The target was replication factor A protein 3 from Ustilaginaceae.

Target sequence: MEKPTPLINSSMLGQYVGQTVRIVGKVHKVTGNTLLMQTSDLGNVEIAMTPDSDVSSSTFVEVTGKVSDAGSSFQANQIREFTTVDCGHDVDLTLVENVVQISAAFPNLFSDST

Starting minibinder sequence: DDDEVDRLVKEAIDVIKKLLDEDDDEEEIDELIKEGRSLKKKIDRELDNVNDNKKLLLRQAKELLDAAIDFKEEEAQ

Folding the sequences together gives this model.
């Protein structure tokens, strides 16, 4: 990956308006083309899905998308639904939050900036 | 295996924190780098064996671990 798309949580949306980000969370509800997702900080993010997205509630997904001007929703340019093949596996949001916090605390480790 | 992925991610976070915190003991830094490289190999093997919902955390942990190792290797030279 040339430059990593930042993995953020719901509290960081306002800092990334207009930028492409990754968010991991659990799907709470899908209504029309709107996805309500609980993120690693246990907040909620509304995601505007593309019409051909098929996301089920109670699954964990990684959403890649651009943060909207309102900072409370963004249009996803890619949605990856995690499908478990009879594994019963869930994503541990606490581990995701640890990754988010380390990435935010040590940005110099992952950028080419001086 | 859920436990194996969680364990590998937790170990990677621990090694990263120790590497970034350790400035004075070159022997400890060398041991942590070796531990980090071994852990990267374990993560790569596990990536071949897990479904897509586990790959996110493993890839992120590997990228962080790589960055921490590279950073400390340049300091140690």
């Amino acid at each position: 990956m040339e430059k990593p798309t930042p993995l953020i949580n719901s509290s960081m949306l306002g800092q990334y308006v207009g930028q492409t980000v990754r968010i991991v969370g659990k799907v709470h509800k899908v209504t029309g083309n709107t996805l309500l997702m609980q993120t690693s900080d246990l907040g909620n993010v509304e995601i505007a899905m593309t019409p051909d997205s098929d996301v089920s509630s109670s699954t964990f997904v990684e959403v890649t998308g651009k943060v909207s001007d309102a900072g409370s929703s963004f249009q996803a340019n890619q949605i990856r639904e995690f499908t478990t093949v009879d594994c019963g596996h869930d994503v541990d949001l606490t581990l995701v939050e640890n990754v988010v916090q380390i990435s935010a605390a040590f940005p110099n480790l992952f950028s080419d900036s001086t | 295996d859920d436990d194996e992925v969680d364990r590998l991610v937790k170990e990677a976070i621990d090694v990263i924190k120790k590497l970034l915190d350790e400035d004075d003991d070159e022997e400890e830094i060398d041991e942590l780098i070796k531990e980090g490289r071994s852990l990267k190999k374990k993560i790569d093997r596990e990536l071949d064996n897990v479904n897509d919902n586990k790959k996110l955390l493993l890839r992120q942990a590997k990228e962080l671990l790589d960055a921490a190792i590279d950073f400390k290797e340049e300091e140690a030279q």

All structures and binding effects here are model predictions, and experiments might show otherwise.

The first mutant, Q60H+E63P, altered helix 3 of the starting binder, which had no reliable pose from which to read contacts. It ranked better and became the reference, the design to beat. His60 lay against the target's Leu7 and Arg22 and hydrogen-bonded to its Glu62, while Pro63 made no lasting contact. The histidine looked the likelier anchor, though the two were not separated.

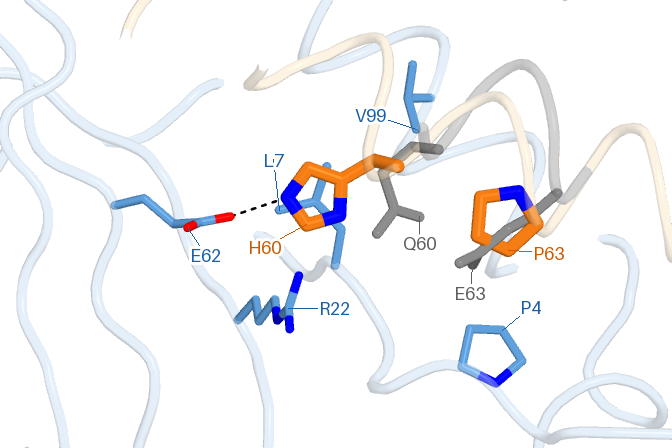
Q60H+E63P near the target's Leu7, Arg22 and Glu62, with old side chains gray, new ones orange and target residues blue. Only one of the repeated predictions is pictured each time, with dashes for its possible hydrogen bonds; some don't hold up in repeat predictions, and the text doesn't count them.

I13M+I16R changed two helix 1 isoleucines that both touched the target's Ile102, with Ile13 also reaching its Asn98 and Val99. Predicted binding was far weaker, and the pose became uncertain. A charge on this greasy patch may have been costly, as may the loss of Ile13's branched shape.

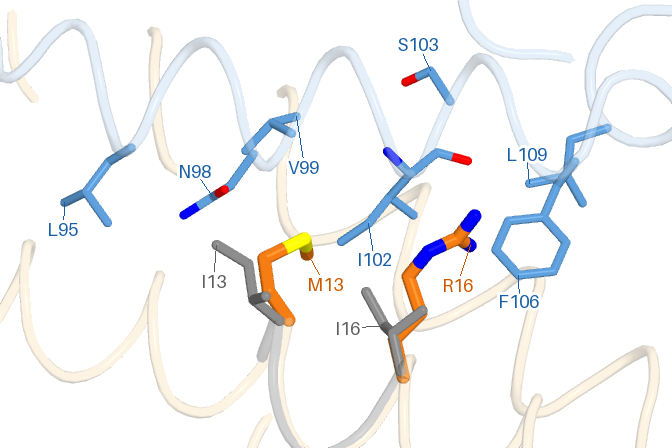
I13M+I16R laid onto the reference pose, near the target's Asn98, Val99 and Ile102.

In N53W+L57Y+H60L, the outgoing helix 3 residues had contacted the target's Cys87 (Asn53), Leu95 and Val96 (Leu57), and Leu7, Arg22 and Glu62 (His60). The mutant ranked worse and had no dependable pose. Leucine could not supply histidine's hydrogen bond, and the two rings may have crowded the interface.

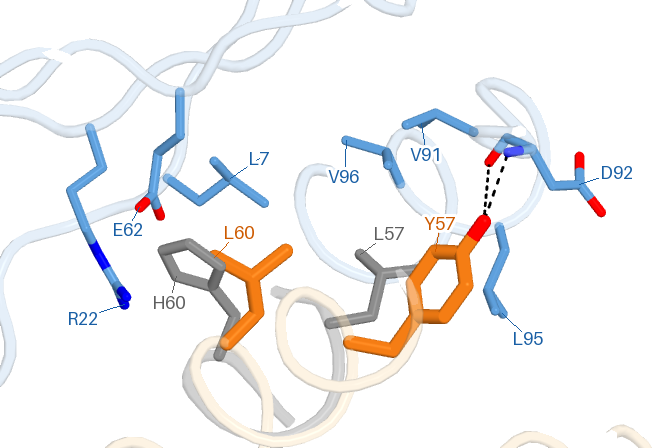
L57Y and H60L among the target's Leu7, Arg22, Glu62, Leu95 and Val96.

V9A+L20Y+L57F replaced the binder's Val9, which had no steady partner, Leu20, which met the target's Phe106, and Leu57, which met its Leu95 and Val96. This was expected to hurt, and no convincing complex emerged. A ring at 57 was a suspect shared with the previous mutant.

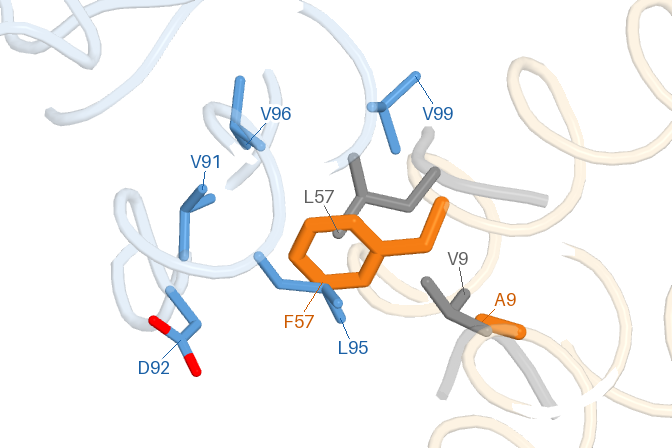
L57F and V9A near the target's Leu95, Val96 and Val99.

Next came L20V+L56Y+A67W. Leu20 had rested on the target's Phe106, Leu56 on its Val24, Glu62 and Cys87, and Ala67 on its Leu109. The ranking hardly moved. Val20 kept its partner, Tyr56 traded the target's Glu62 for Val91 and Val96, and Trp67 added its Phe106. Apparently there was room for bulk here, but no net reward.

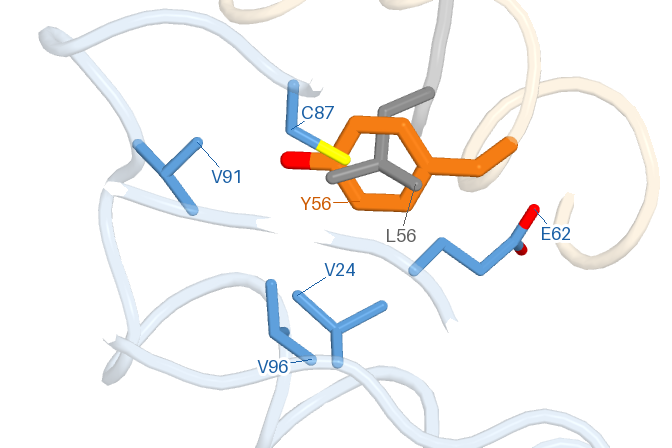
L56Y among the target's Val24, Glu62, Cys87, Val91 and Val96.

I13F+R59Y replaced Ile13, seated on the target's Asn98, Val99 and Ile102, and Arg59, which had no regular partner. It was predicted to weaken binding and left the pose unresolved. Both mutants lacking Ile13 had now fared poorly, suggesting a close fit there, although each carried another substitution.

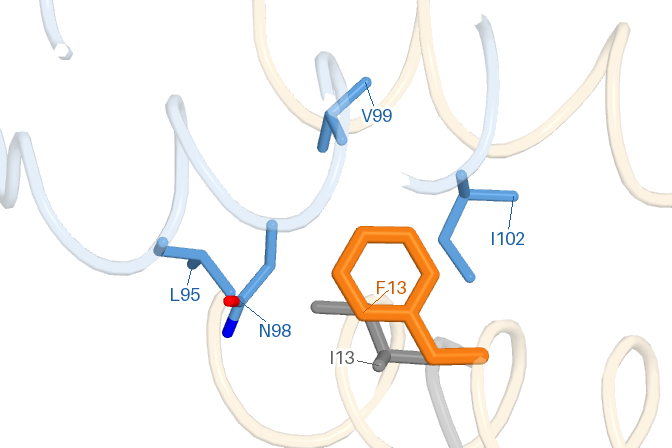
I13F facing the target's Asn98, Val99 and Ile102.

L20F+L64F put rings in place of Leu20, against the target's Phe106, and Leu64, against its Ile102 and Ser103. Predicted binding stayed about level. Phe20 added the target's Leu109, and Phe64 spread across its Pro4, Leu7, Val99, Ile102 and Phe110. The wider contact did not explain the flat result.

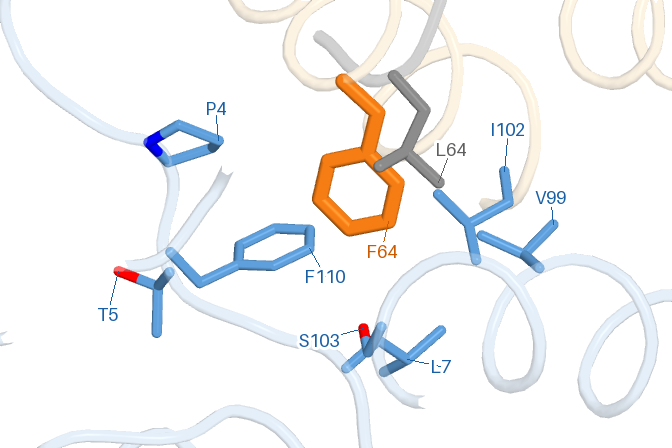
L64F among the target's Pro4, Leu7, Val99, Ile102 and Phe110.

D6Q+V9T changed the early part of helix 1, where Asp6 touched the target's Leu95 and Val9 had no persistent contact. It ranked about the same. Gln6 kept that contact and Thr9 found none, so these positions seemed peripheral.

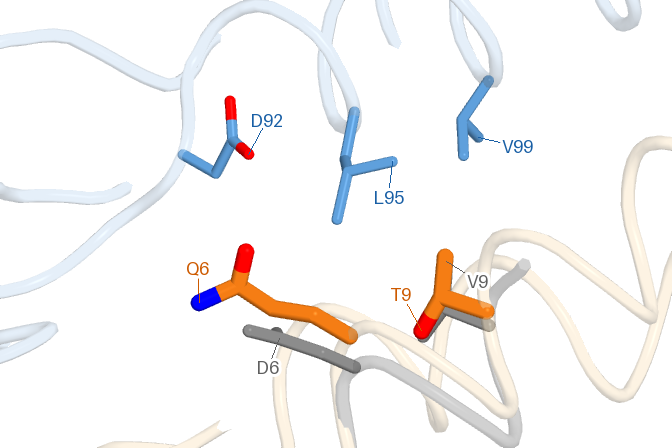
D6Q+V9T near the target's Asp92 and Leu95.

L57V+P63L shortened Leu57, which sat on the target's Leu95 and Val96, and replaced the unpartnered Pro63. The pair was expected to hurt, and the binder no longer docked reliably. Either lost packing at 57 or an altered backbone at 63 could have been responsible.

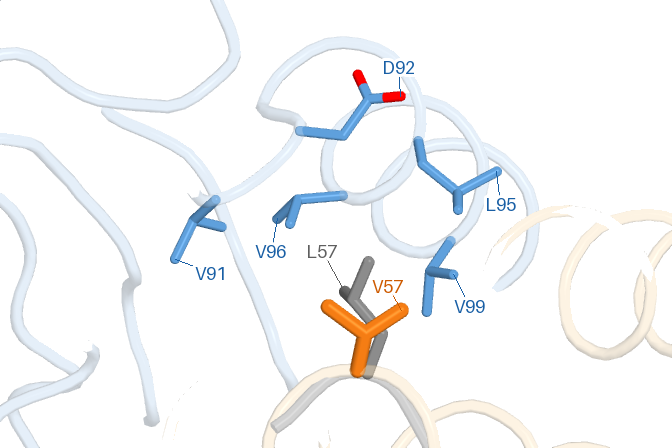
L57V beside the target's Leu95 and Val96.

L56V+L57V shortened the same Leu57 along with Leu56, which contacted the target's Val24, Glu62 and Cys87. This mutant ranked better and became the reference. Val57 kept both partners, while Val56 exchanged the target's Val24 for Val91. Further along, the binder's Pro63, Leu64 and Phe71 gained the target's Phe110, Val99 and Leu109, respectively. Smaller side chains perhaps let helix 3 settle closer. The previous setback thus seemed to reflect P63L, or a need to shorten both leucines together.

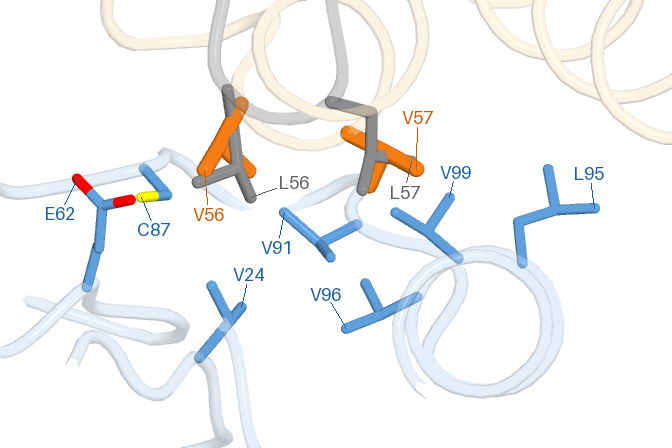
L56V+L57V near the target's Glu62, Cys87, Val91, Leu95 and Val96.

I16T+F71L trimmed the binder residues that lay on the target's Ile102 and Leu109, respectively. Little change in binding was predicted. Both replacements only grazed those partners, which suggested that neither original contact was essential.

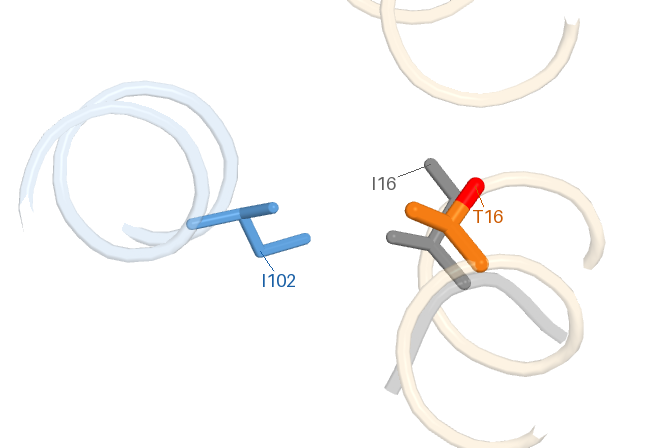
I16T beside the target's Ile102.

N53Y+P63R+A67W enlarged Asn53, which brushed the target's Asp86 and Cys87, Pro63, which touched its Phe110, and Ala67, which touched its Leu109 and Phe110. It ranked far worse. The pose shifted and helix 1 lost contacts. Tyr53 lay on the target's Cys87 and Val91, Trp67 on its Met1 and Leu109, and Arg63 came close to its Arg22. Since Trp67 had been tolerated before, charge repulsion at 63 and bulk at 53 were the likelier causes.

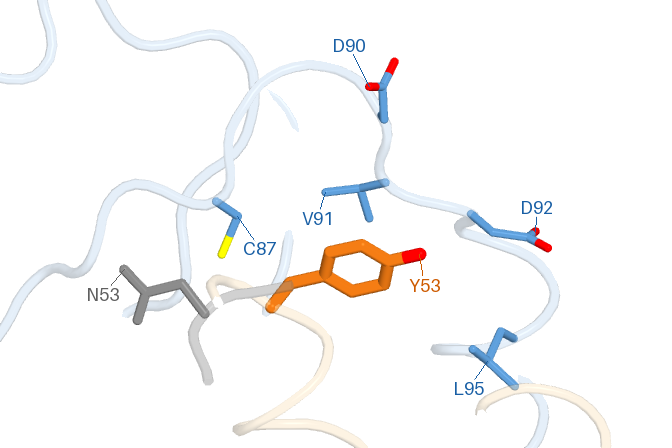
N53Y near the target's Cys87 and Val91, with the old binder laid onto the new pose.

In K17M+A67V, Lys17 had leaned on the target's Ile102, and Ala67 on its Leu109 and Phe110. The substitutions were expected neither to help nor to hurt. Both new residues kept those partners, and a contact gained at binder position 20 may have offset losses at 63 and 64.

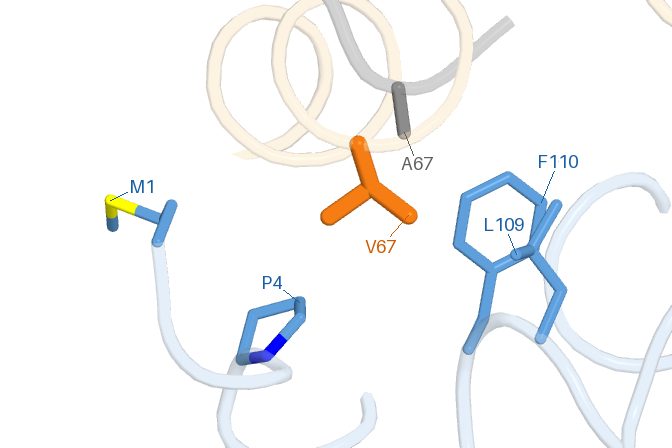
A67V near the target's Leu109 and Phe110.

K17P+D70E replaced that same Lys17, along with Asp70, which had no stable target contact. The pair was predicted to strengthen binding and was carried forward. Yet Pro17 only skimmed the target's Phe106, Glu70 found no partner, and helix 3 shed some packing. Proline can bend a helix, but the contacts did not account for the gain.

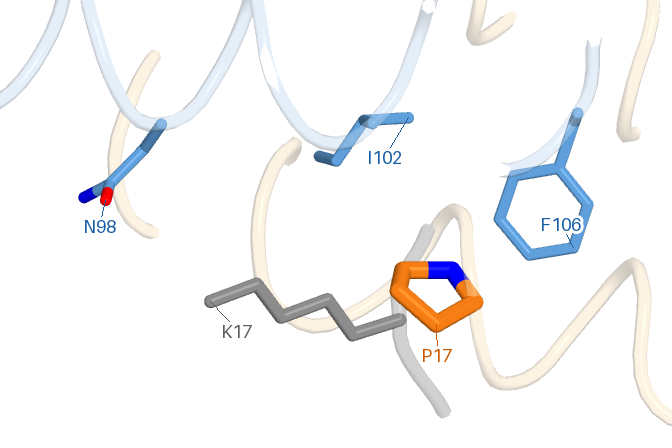
K17P near the target's Ile102 and Phe106.

L20M+N53G+P63E altered Leu20, on the target's Phe106 and Leu109, Asn53, on its Cys87 and Gly88, and Pro63, on its Phe110. It ranked better and took over as the reference. Met20 kept both partners, Gly53 made a backbone-to-backbone hydrogen bond with the target's Cys87, and Glu63 formed a salt bridge with its Arg22. The binder's Asn51 also gained a hydrogen bond to the target's Asp90. Glycine probably let the backbones approach, while glutamate complemented the charge that arginine had opposed. The starting design also had Glu63, so that residue alone was evidently not enough.

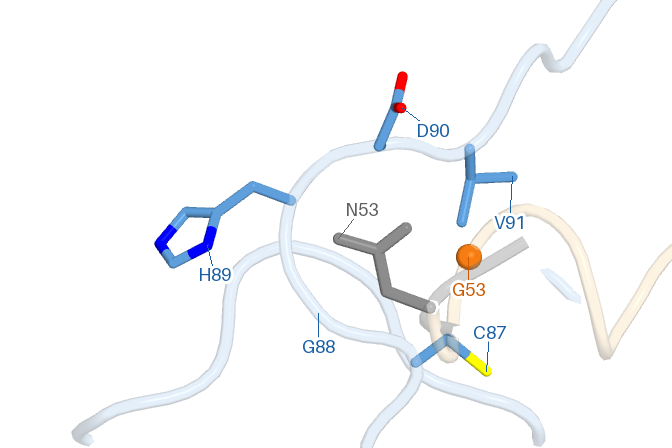
N53G beside the target's Cys87, Gly88 and Asp90.

R59P+A61V+L64R changed Arg59, by then salt-bridged to the target's Glu62, Ala61, in glancing contact with its Val99, and Leu64, against its Ser103 and Phe110. A large loss of binding was predicted. Val61 met the target's Val99, and Arg64 hydrogen-bonded to its Ser103 and Thr5 backbone, but the salt bridges from binder positions 59 and 54 disappeared. A mid-helix proline and a charge in a largely nonpolar site were both plausible causes.

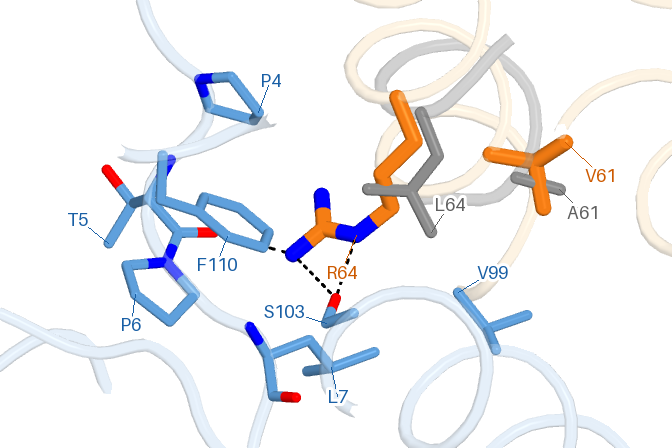
L64R and A61V near the target's Thr5, Val99, Ser103 and Phe110.

V50A+D52P+L64I replaced Val50, a loop residue without a steady contact, Asp52, on the target's Cys87, and Leu64, on its Ser103 and Phe110. This was expected to help, and it became the reference. All three positions kept their contact patterns, while the binder's Ile16 gained the target's Phe106. Proline often suits the start of a helix and may have steadied helix 3, though no substitution was isolated.

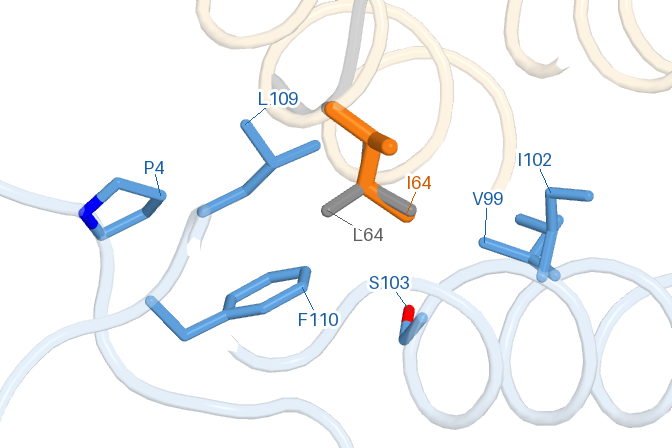
L64I near the target's Ser103 and Phe110.

N51K+V57F exchanged Asn51, hydrogen-bonded to the target's Asp90, and Val57, nestled against its Leu95 and Val96. The mutant ranked far worse. Lys51 found no partner despite the nearby acid. Phe57 added the target's Val91, but the binder's Pro52 and Ile64 lost contacts, as if the ring had propped the helix away. The missing hydrogen bond may also have mattered.

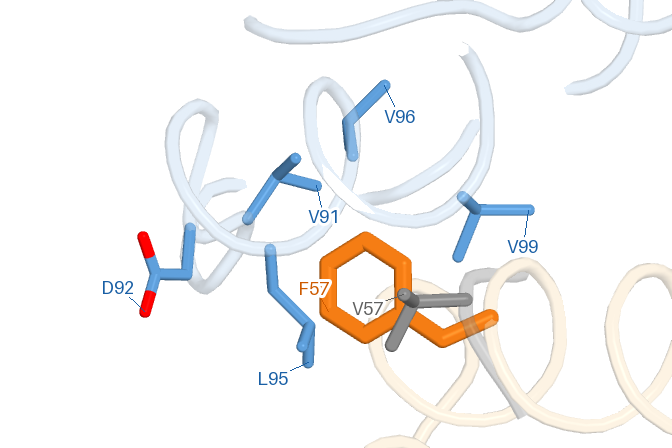
V57F among the target's Val91, Leu95 and Val96.

P52R+K54I+V57A replaced Pro52, on the target's Cys87, Lys54, salt-bridged to its Asp90, and Val57, on its Leu95 and Val96. It was predicted to weaken binding. Arg52 gained a salt bridge to the target's Asp86, Ile54 made a backbone hydrogen bond with its Asp90, and Ala57 kept both partners. Those gains apparently did not repay the loss of the proline, the lysine's charge or the valine's volume.

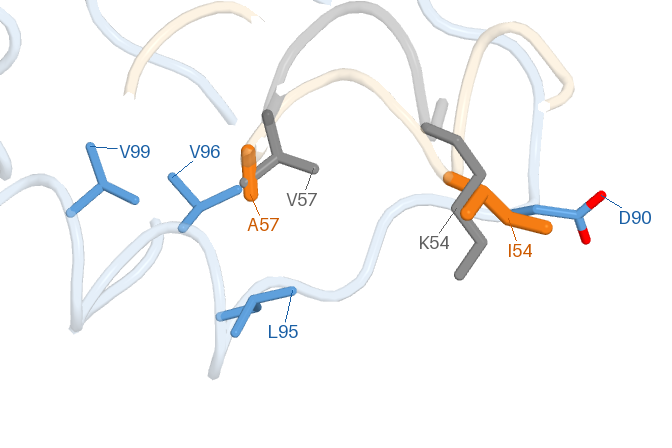
V57A and K54I near the target's Asp90, Leu95 and Val96.

The best design overall was the V50A+D52P+L64I mutant, which also carried K17P, L20M, N53G, L56V, L57V, Q60H and D70E. It ranked far better than the start and had a confidently predicted interface.

Final sequence: DDDEVDRLVKEAIDVIPKLMDEDDDEEEIDELIKEGRSLKKKIDRELDNANPGKKVVLRHAKEILDAAIEFKEEEAQ

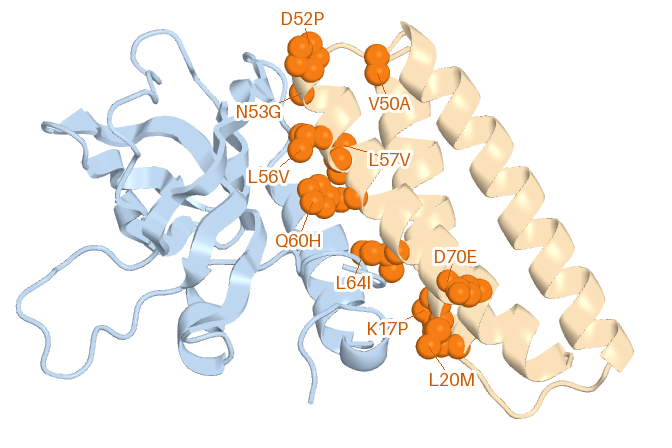
The final complex, with the target pale blue, the binder pale orange and side chains that differ from the start as orange spheres.

The predictions favored a binder that covered the target's nonpolar surface, from Leu95 to Phe110, with modest hydrophobic side chains: Ile13 on Ile102, Val57 on Leu95 and Val96, and Ile64 on Ser103 and Phe110. Binder positions 16, 20 and 67 extended that cover and tolerated more variety. Beside the target's Cys87 and Asp90, the preferred arrangement was compact, with the binder's Pro52, Gly53 and Val56 lying close and its Asn51 and Lys54 engaging the acid. The target's Arg22 and Glu62 were best met by a hydrogen-bonding His60, an acidic Glu63 and a basic Arg59.

The predictions argued against rings at binder positions 53 and 57, replacing Ile13, arginine at 16, 63 or 64, and proline at 59. These substitutions always came with others, so each warning remains an inference. Overall, close fit and matched charge were favored over added bulk.